Side-chain replacements in a minibinder for a Bacteroidia thymidine kinase

The target was thymidine kinase from Bacteroidia, or possibly one domain of it. All structures and changes in binding described here were predicted by computation, and none was confirmed by measurement.

Target sequence: MVHIITGDIHSGKSTRFLNLYSQGNREVGLYAKKLYAPDQTIAGYNLVLLPIMDEIPFICLKESVENHGDYYMQGRFAFWKEAFKKGEDYILGSPSEKGVWIDEVGGLELKGLGFDFLLRTLIDSHRDVTFTVRTSLLKSVLDRYNITEYILL

Starting design: MTFIGQAVEELQSASREDMEAAFKRLEERIEESENGDGGKFSKKQLRYLLEPIYPEIYHEALEAEEEQAQ

Predicted starting complex, target first:
Amino acid sequence: MVHIITGDIHSGKSTRFLNLYSQGNREVGLYAKKLYAPDQTIAGYNLVLLPIMDEIPFICLKESVENHGDYYMQGRFAFWKEAFKKGEDYILGSPSEKGVWIDEVGGLELKGLGFDFLLRTLIDSHRDVTFTVRTSLLKSVLDRYNITEYILL
Amino acid sequence: MTFIGQAVEELQSASREDMEAAFKRLEERIEESENGDGGKFSKKQLRYLLEPIYPEIYHEALEAEEEQAQ
């Protein structure tokens, strides 16, 4: 079954994600944890592997990277390609009866990058999935992954 | 209600001035518990779930104040 958490920027999607996750049974997941600069701006993200809570580098500012080939570039951020692979391997190596939680599905996935293969694999195998997505991208994500039955949280 | 659910409500109810103290009291509650959230999540896991929630709620409160000041 597919469950979807939507919201605009500043709607608390990540807080709702963690709150709802905490009500479950320690299922597996990927969470993009914000890293704040001293001036309170977002300077990057670490990928957190749920429920084990391991963190790996994930997203940083474009100006902080030297080897652009290791990253997907989007907006002001650079997305470390290896982090997506590590996250995918973690989820696909988990017991298939566990539901999967993913924060966040967005523009990279709509381009066939990021977690695109992971999502396609989980949905095609009918695995229980909960993910966050910006409200403006919801229709596009539903169309790309051919999601016709879902629960909006 | 789970510990994280209660924590979200307490932080969202606090003024921005009081929110850090509320967060520290929540961290103390985790440390003082004998078996975390009824054995579902360990103390370490509860800290990891709570840690990212505080700055998100804090920034939402700050942004709301800035919008009302315009």

The 70-residue binder rested mainly on its third helix, which ran from the target's M53, past L18 and Y31, to H10. The first helix lay against the target's T15, N19 and S22, while the binder's loop residue F41 met target residues Y21, S22 and R26. Each design was compared with the parent sequence, meaning the best found up to that point.

1. By prediction, F41Q with Y48M was a large loss for binding. The binder's F41 had covered the target's Y21, S22 and R26, and Y48 had touched the target's M53. The variant could not be placed reliably. Glutamine lacks the flat, nonpolar face of phenylalanine, a possible cause, although the replacements were not separated.

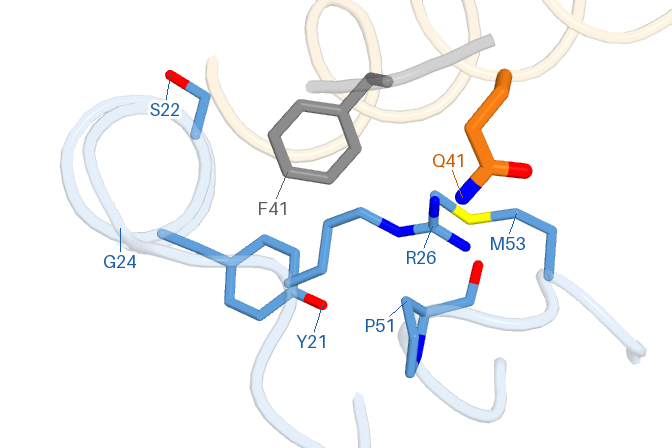
F41Q, overlaid on the parent's pose near target Y21, S22 and R26, with the old side chain gray, the new one orange and target residues blue. These views use one predicted model apiece and draw its polar contacts as dashes; the description keeps to bonds found in a majority of the models.

2. When introduced together, H59Q and E63A had essentially no predicted effect on binding. In the third helix, H59 had lain against the target's Y36 and hydrogen-bonded to Q40, while E63 had bonded to H10. Glutamine only grazed Q40, and alanine made no lasting contact. These interactions seemed dispensable, unless a new bond from binder K40 to the target's G24 backbone compensated. The parent was kept.

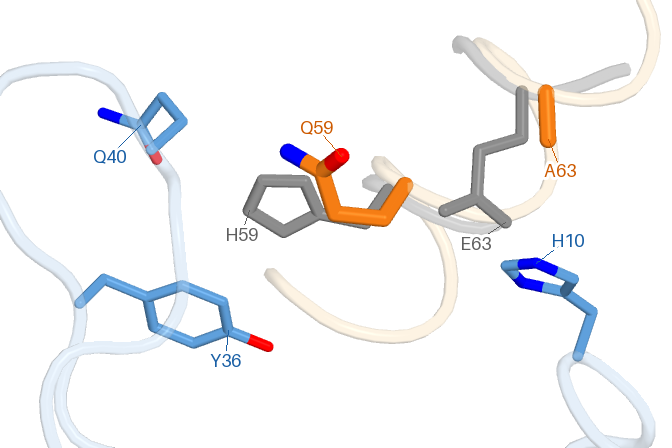
H59Q and E63A beside target H10, Y36 and Q40.

3. Predicted affinity for the G5S, Y48M variant went up. In the first helix, glycine had scarcely reached the target's N19, whereas the serine hydroxyl hydrogen-bonded to N19 and Q23. The flexible M48 kept contact with the target's M53 and also reached its E55, and binder K40 bonded to the G24 backbone. Either replacement could have helped, and both entered the parent sequence. Tolerance of methionine here pointed to F41Q as the problem in design 1.

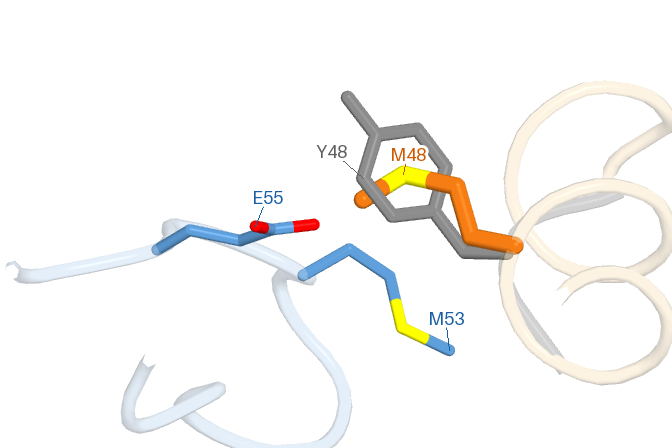
Y48M beside target M53 and E55.

4. Of the parent sequence and the Q45V, M48F variant, the better predicted binder was the parent, by far. Q45, in the third helix, had hydrogen-bonded to the backbone of the target's P51 and, like M48, touched its M53. No dependable arrangement emerged for the variant. Valine cannot make that side-chain bond and suits helices poorly, though phenylalanine may have contributed.

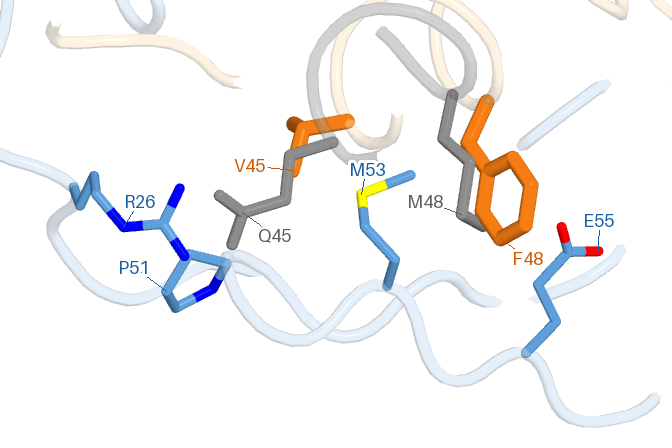
Q45V and M48F near target P51, M53 and E55.

5. In the model, F41S with E60H was a severe loss for binding. These replacements removed the ring lying on the target's Y21 and the glutamate that bonded to its G12 backbone. The binder's position became uncertain, leaving the cause open, but the result echoed design 1, which also made position 41 polar.

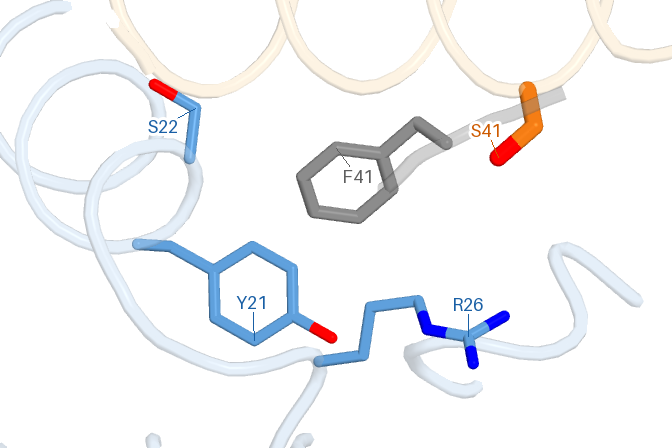
F41S, overlaid on the parent's pose near target Y21, S22 and R26.

6. Introduced into the current parent, H59Q and E63A left predicted binding about the same. Here H59 had rested on the target's Y36 and Q40, while E63 only brushed H10. Again glutamine hardly met Q40 and alanine found no stable partner, suggesting that this end of the helix contributed little. Neither was retained.

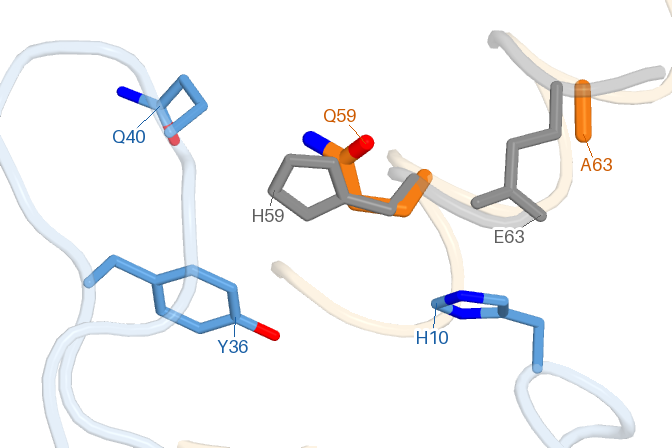
H59Q and E63A near target H10, Y36 and Q40.

7. Predicted affinity for the E51K, E60F variant fell sharply. The binder's E51 had formed a salt bridge with the target's K33, despite lying near the like-charged target E55. Lysine, which K33 would tend to repel, held no contact. F60 leaned on the target's H10 in place of glutamate's bond to the G12 backbone. The binder shifted, and its T2, I4 and V8 each lost contact with former partners.

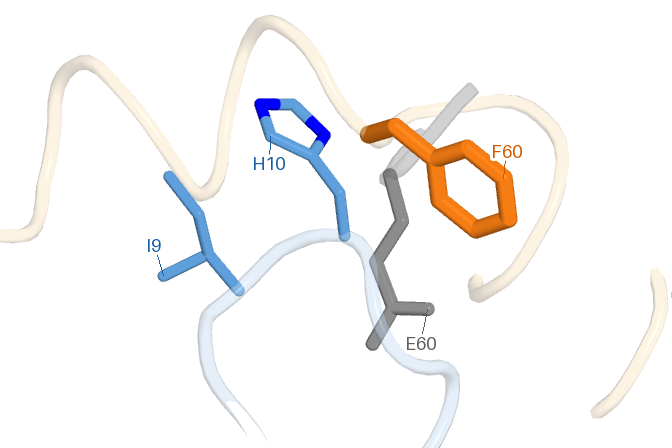
E60F near target I9 and H10, with the old binder overlaid on the new pose.

8. Between the parent sequence and the I4L, E56R variant, the parent was expected to bind much better. I4, in the first helix, had touched the target's S22. E56, in the third, had hydrogen-bonded to both the backbone and side chain of the target's T15. The variant had no credible placement. Arginine cannot accept those bonds and brings positive charge near the target's K34, making it the likelier, though unproven, cause.

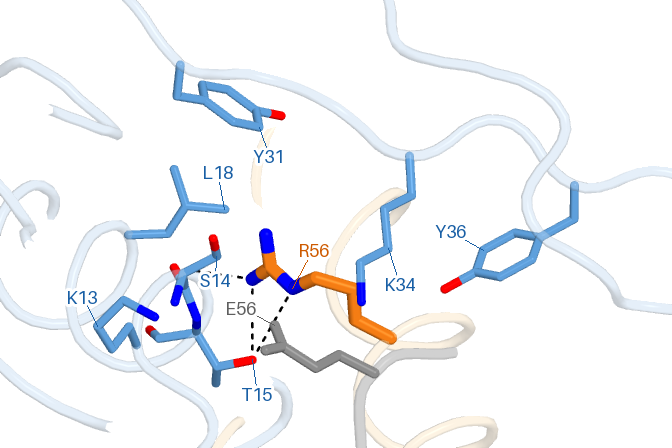
E56R near target T15, Y31 and K34.

9. As computed, L49F with E56Q was a large loss for binding. The bulkier F49 kept contact with the target's Y21 but exchanged M53 for L18, and binder F41 came away from Y21. Q56 hydrogen-bonded to the target's T15 and Y31 but lost the T15 backbone bond. Crowding around Y21, loss of the negative charge, or both may have been responsible.

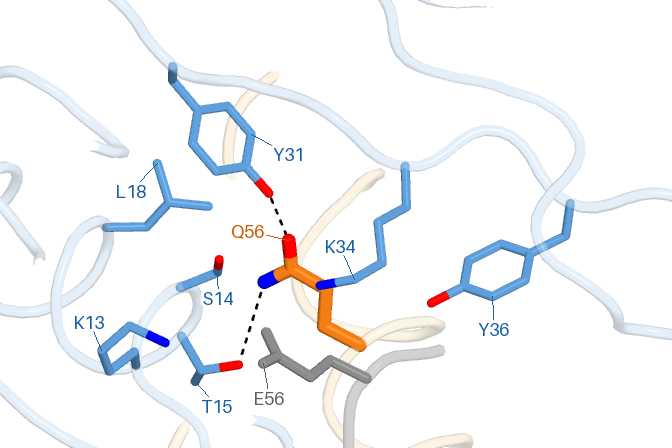
E56Q near target T15, Y31 and K34.

10. When introduced into the binder, I4Y and I53L greatly impaired predicted binding. I4 had met the target's S22, and I53, in the third helix, had fitted against T15 and L18. No trustworthy complex resulted, so contacts could not show whether tyrosine's bulk or leucine's different branching was at fault.

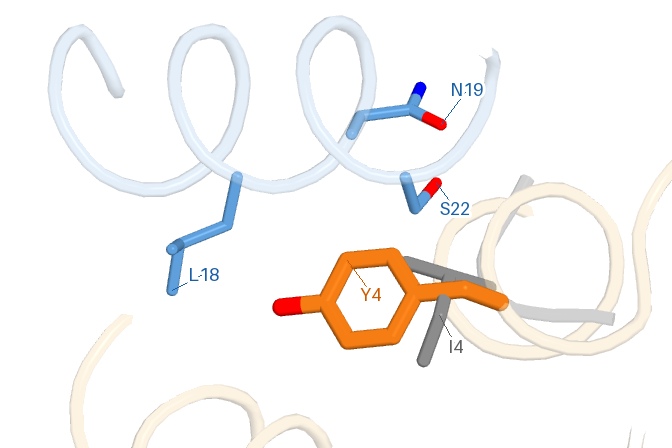
I4Y near target L18, N19 and S22.

11. Predicted affinity for the P52L, L57-bearing variant, made by the replacements P52L and I57L, went up. Proline had touched the target's L18 and Y31, and leucine extended this contact to K33 and V48. It plausibly filled the largely nonpolar patch better, while restoring a backbone amide to the third helix. Position 57 touched the target's T15 with either side chain. Binder E56 gained a bond to Y31, although V8 lost its contacts. This variant became the parent sequence.

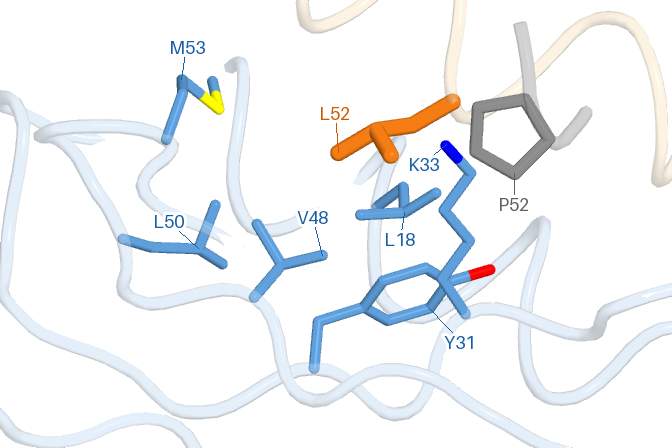
P52L among target L18, Y31, K33 and V48.

12. Of the parent sequence and the F41T, E56R variant, the parent was the far stronger predicted binder. E56 had by now paired with the target's K34 and hydrogen-bonded to Y31, while F41 still covered Y21, S22 and R26. The variant could not be positioned with any certainty. Charge reversal and loss of the ring were both plausible causes, and each had appeared in earlier losses.

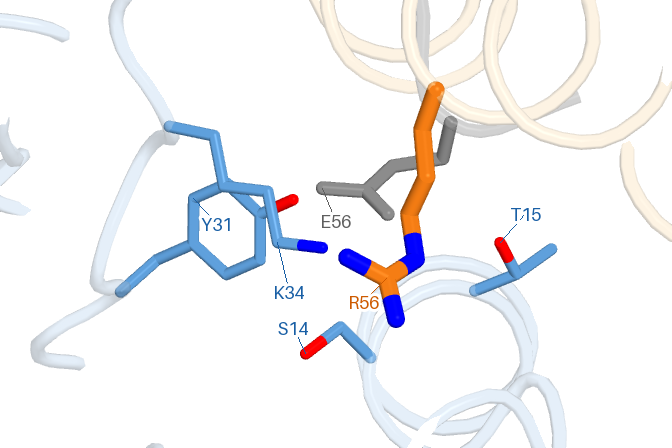
E56R near target S14, T15, Y31 and K34.

13. By prediction, P55Q with L57I was a gain for binding. The binder's P55 had no persistent contact in the parent, whereas glutamine hydrogen-bonded to the target's K34 backbone and lay against Y36. Removing another proline may also have steadied the helix. Position 57, restored to isoleucine, still touched T15, and binder Q45 regained its bond to the target's P51 backbone. Both replacements were carried forward.

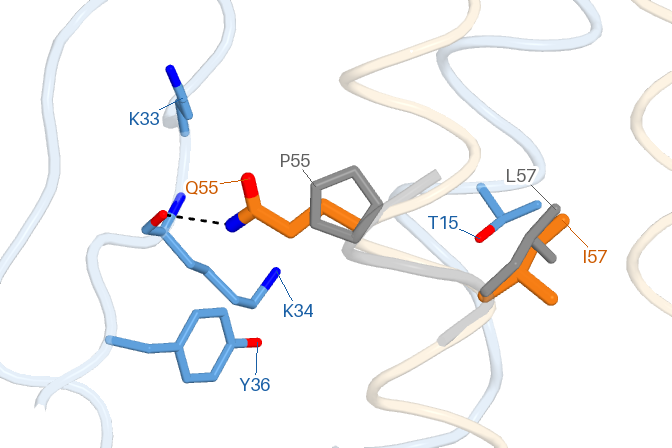
P55Q and L57I beside target T15, K34 and Y36.

14. Introduced into the loop, K40W and F41L had little effect on predicted binding. The binder's K40 had bonded through its backbone to the target's R26. Tryptophan spread over target Y21, G24, N25, R26 and P51 and bonded to the S22 and G24 backbones, while L41 barely reached P51. The new ring apparently took over the role of F41. The parent was kept.

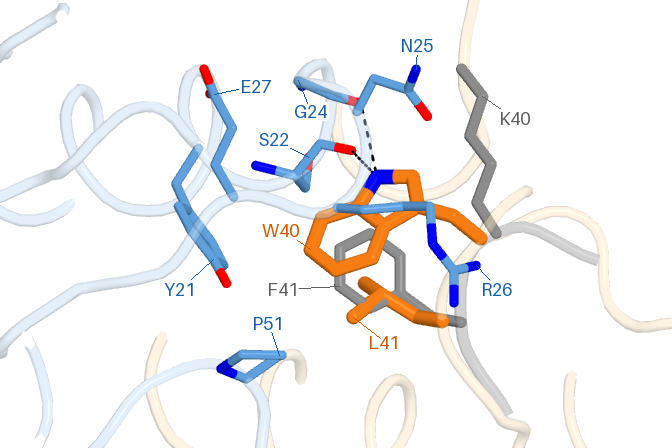
K40W and F41L near target Y21, S22, R26 and P51.

15. Predicted affinity for the Q12E, E63D variant stayed about the same. Position 12, in the first helix, only skimmed the target's T15 with either residue, and the shorter aspartate preserved the bond to H10. With these contacts little altered, the parent remained in place.

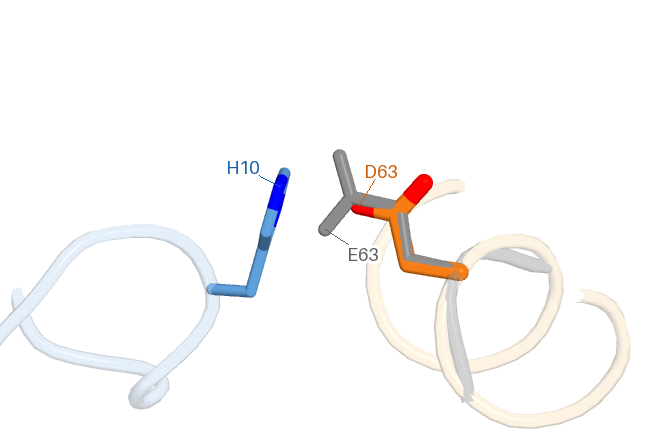
E63D beside target H10.

16. Between the parent sequence and the Q45I, L62H variant, prediction favored the parent. Isoleucine touched the target's M53 but gave up glutamine's bond to the P51 backbone. Farther along the third helix, H62 lost leucine's contact with the target's Q40, and binder H59 lost its bond to that residue. Either replacement could explain the decline.

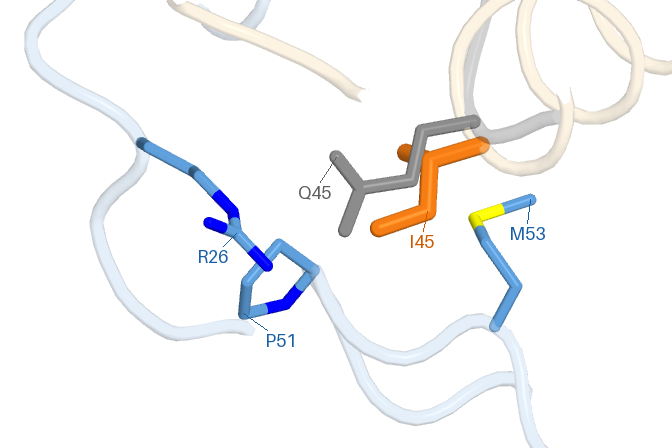
Q45I near target R26, P51 and M53.

Design 13 was the best overall and was predicted to bind far better than the start, with a confidently modelled interface. Its net replacements were G5S, Y48M, P52L and P55Q.

Final design: MTFISQAVEELQSASREDMEAAFKRLEERIEESENGDGGKFSKKQLRMLLELIYQEIYHEALEAEEEQAQ

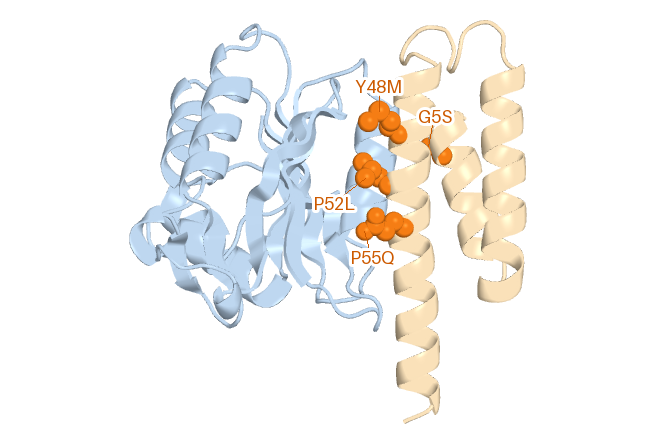
The final complex, with the target pale blue, the binder pale orange and side chains that differ from the start shown as orange spheres.

The predictions favored an aromatic loop residue against the target's Y21 and R26, supplied by F41 or apparently by W40. Along the third helix, they favored flexible or aliphatic side chains, with M48 on the target's M53, L49 on Y21, and L52 and I53 around L18. The preferred polar partners were S5 for the target's N19 and Q23, Q45 and Q55 for its P51 and K34 backbones, and E56 for Y31 and K34. Binder positions 12, 59 and 63 tolerated the changes tried.

The predictions disfavored designs with a polar residue at binder position 41, a branched nonpolar residue at 45, or loss of glutamate at 51, 56 or 60. Because replacements came in pairs, each of these single-position preferences remains an inference.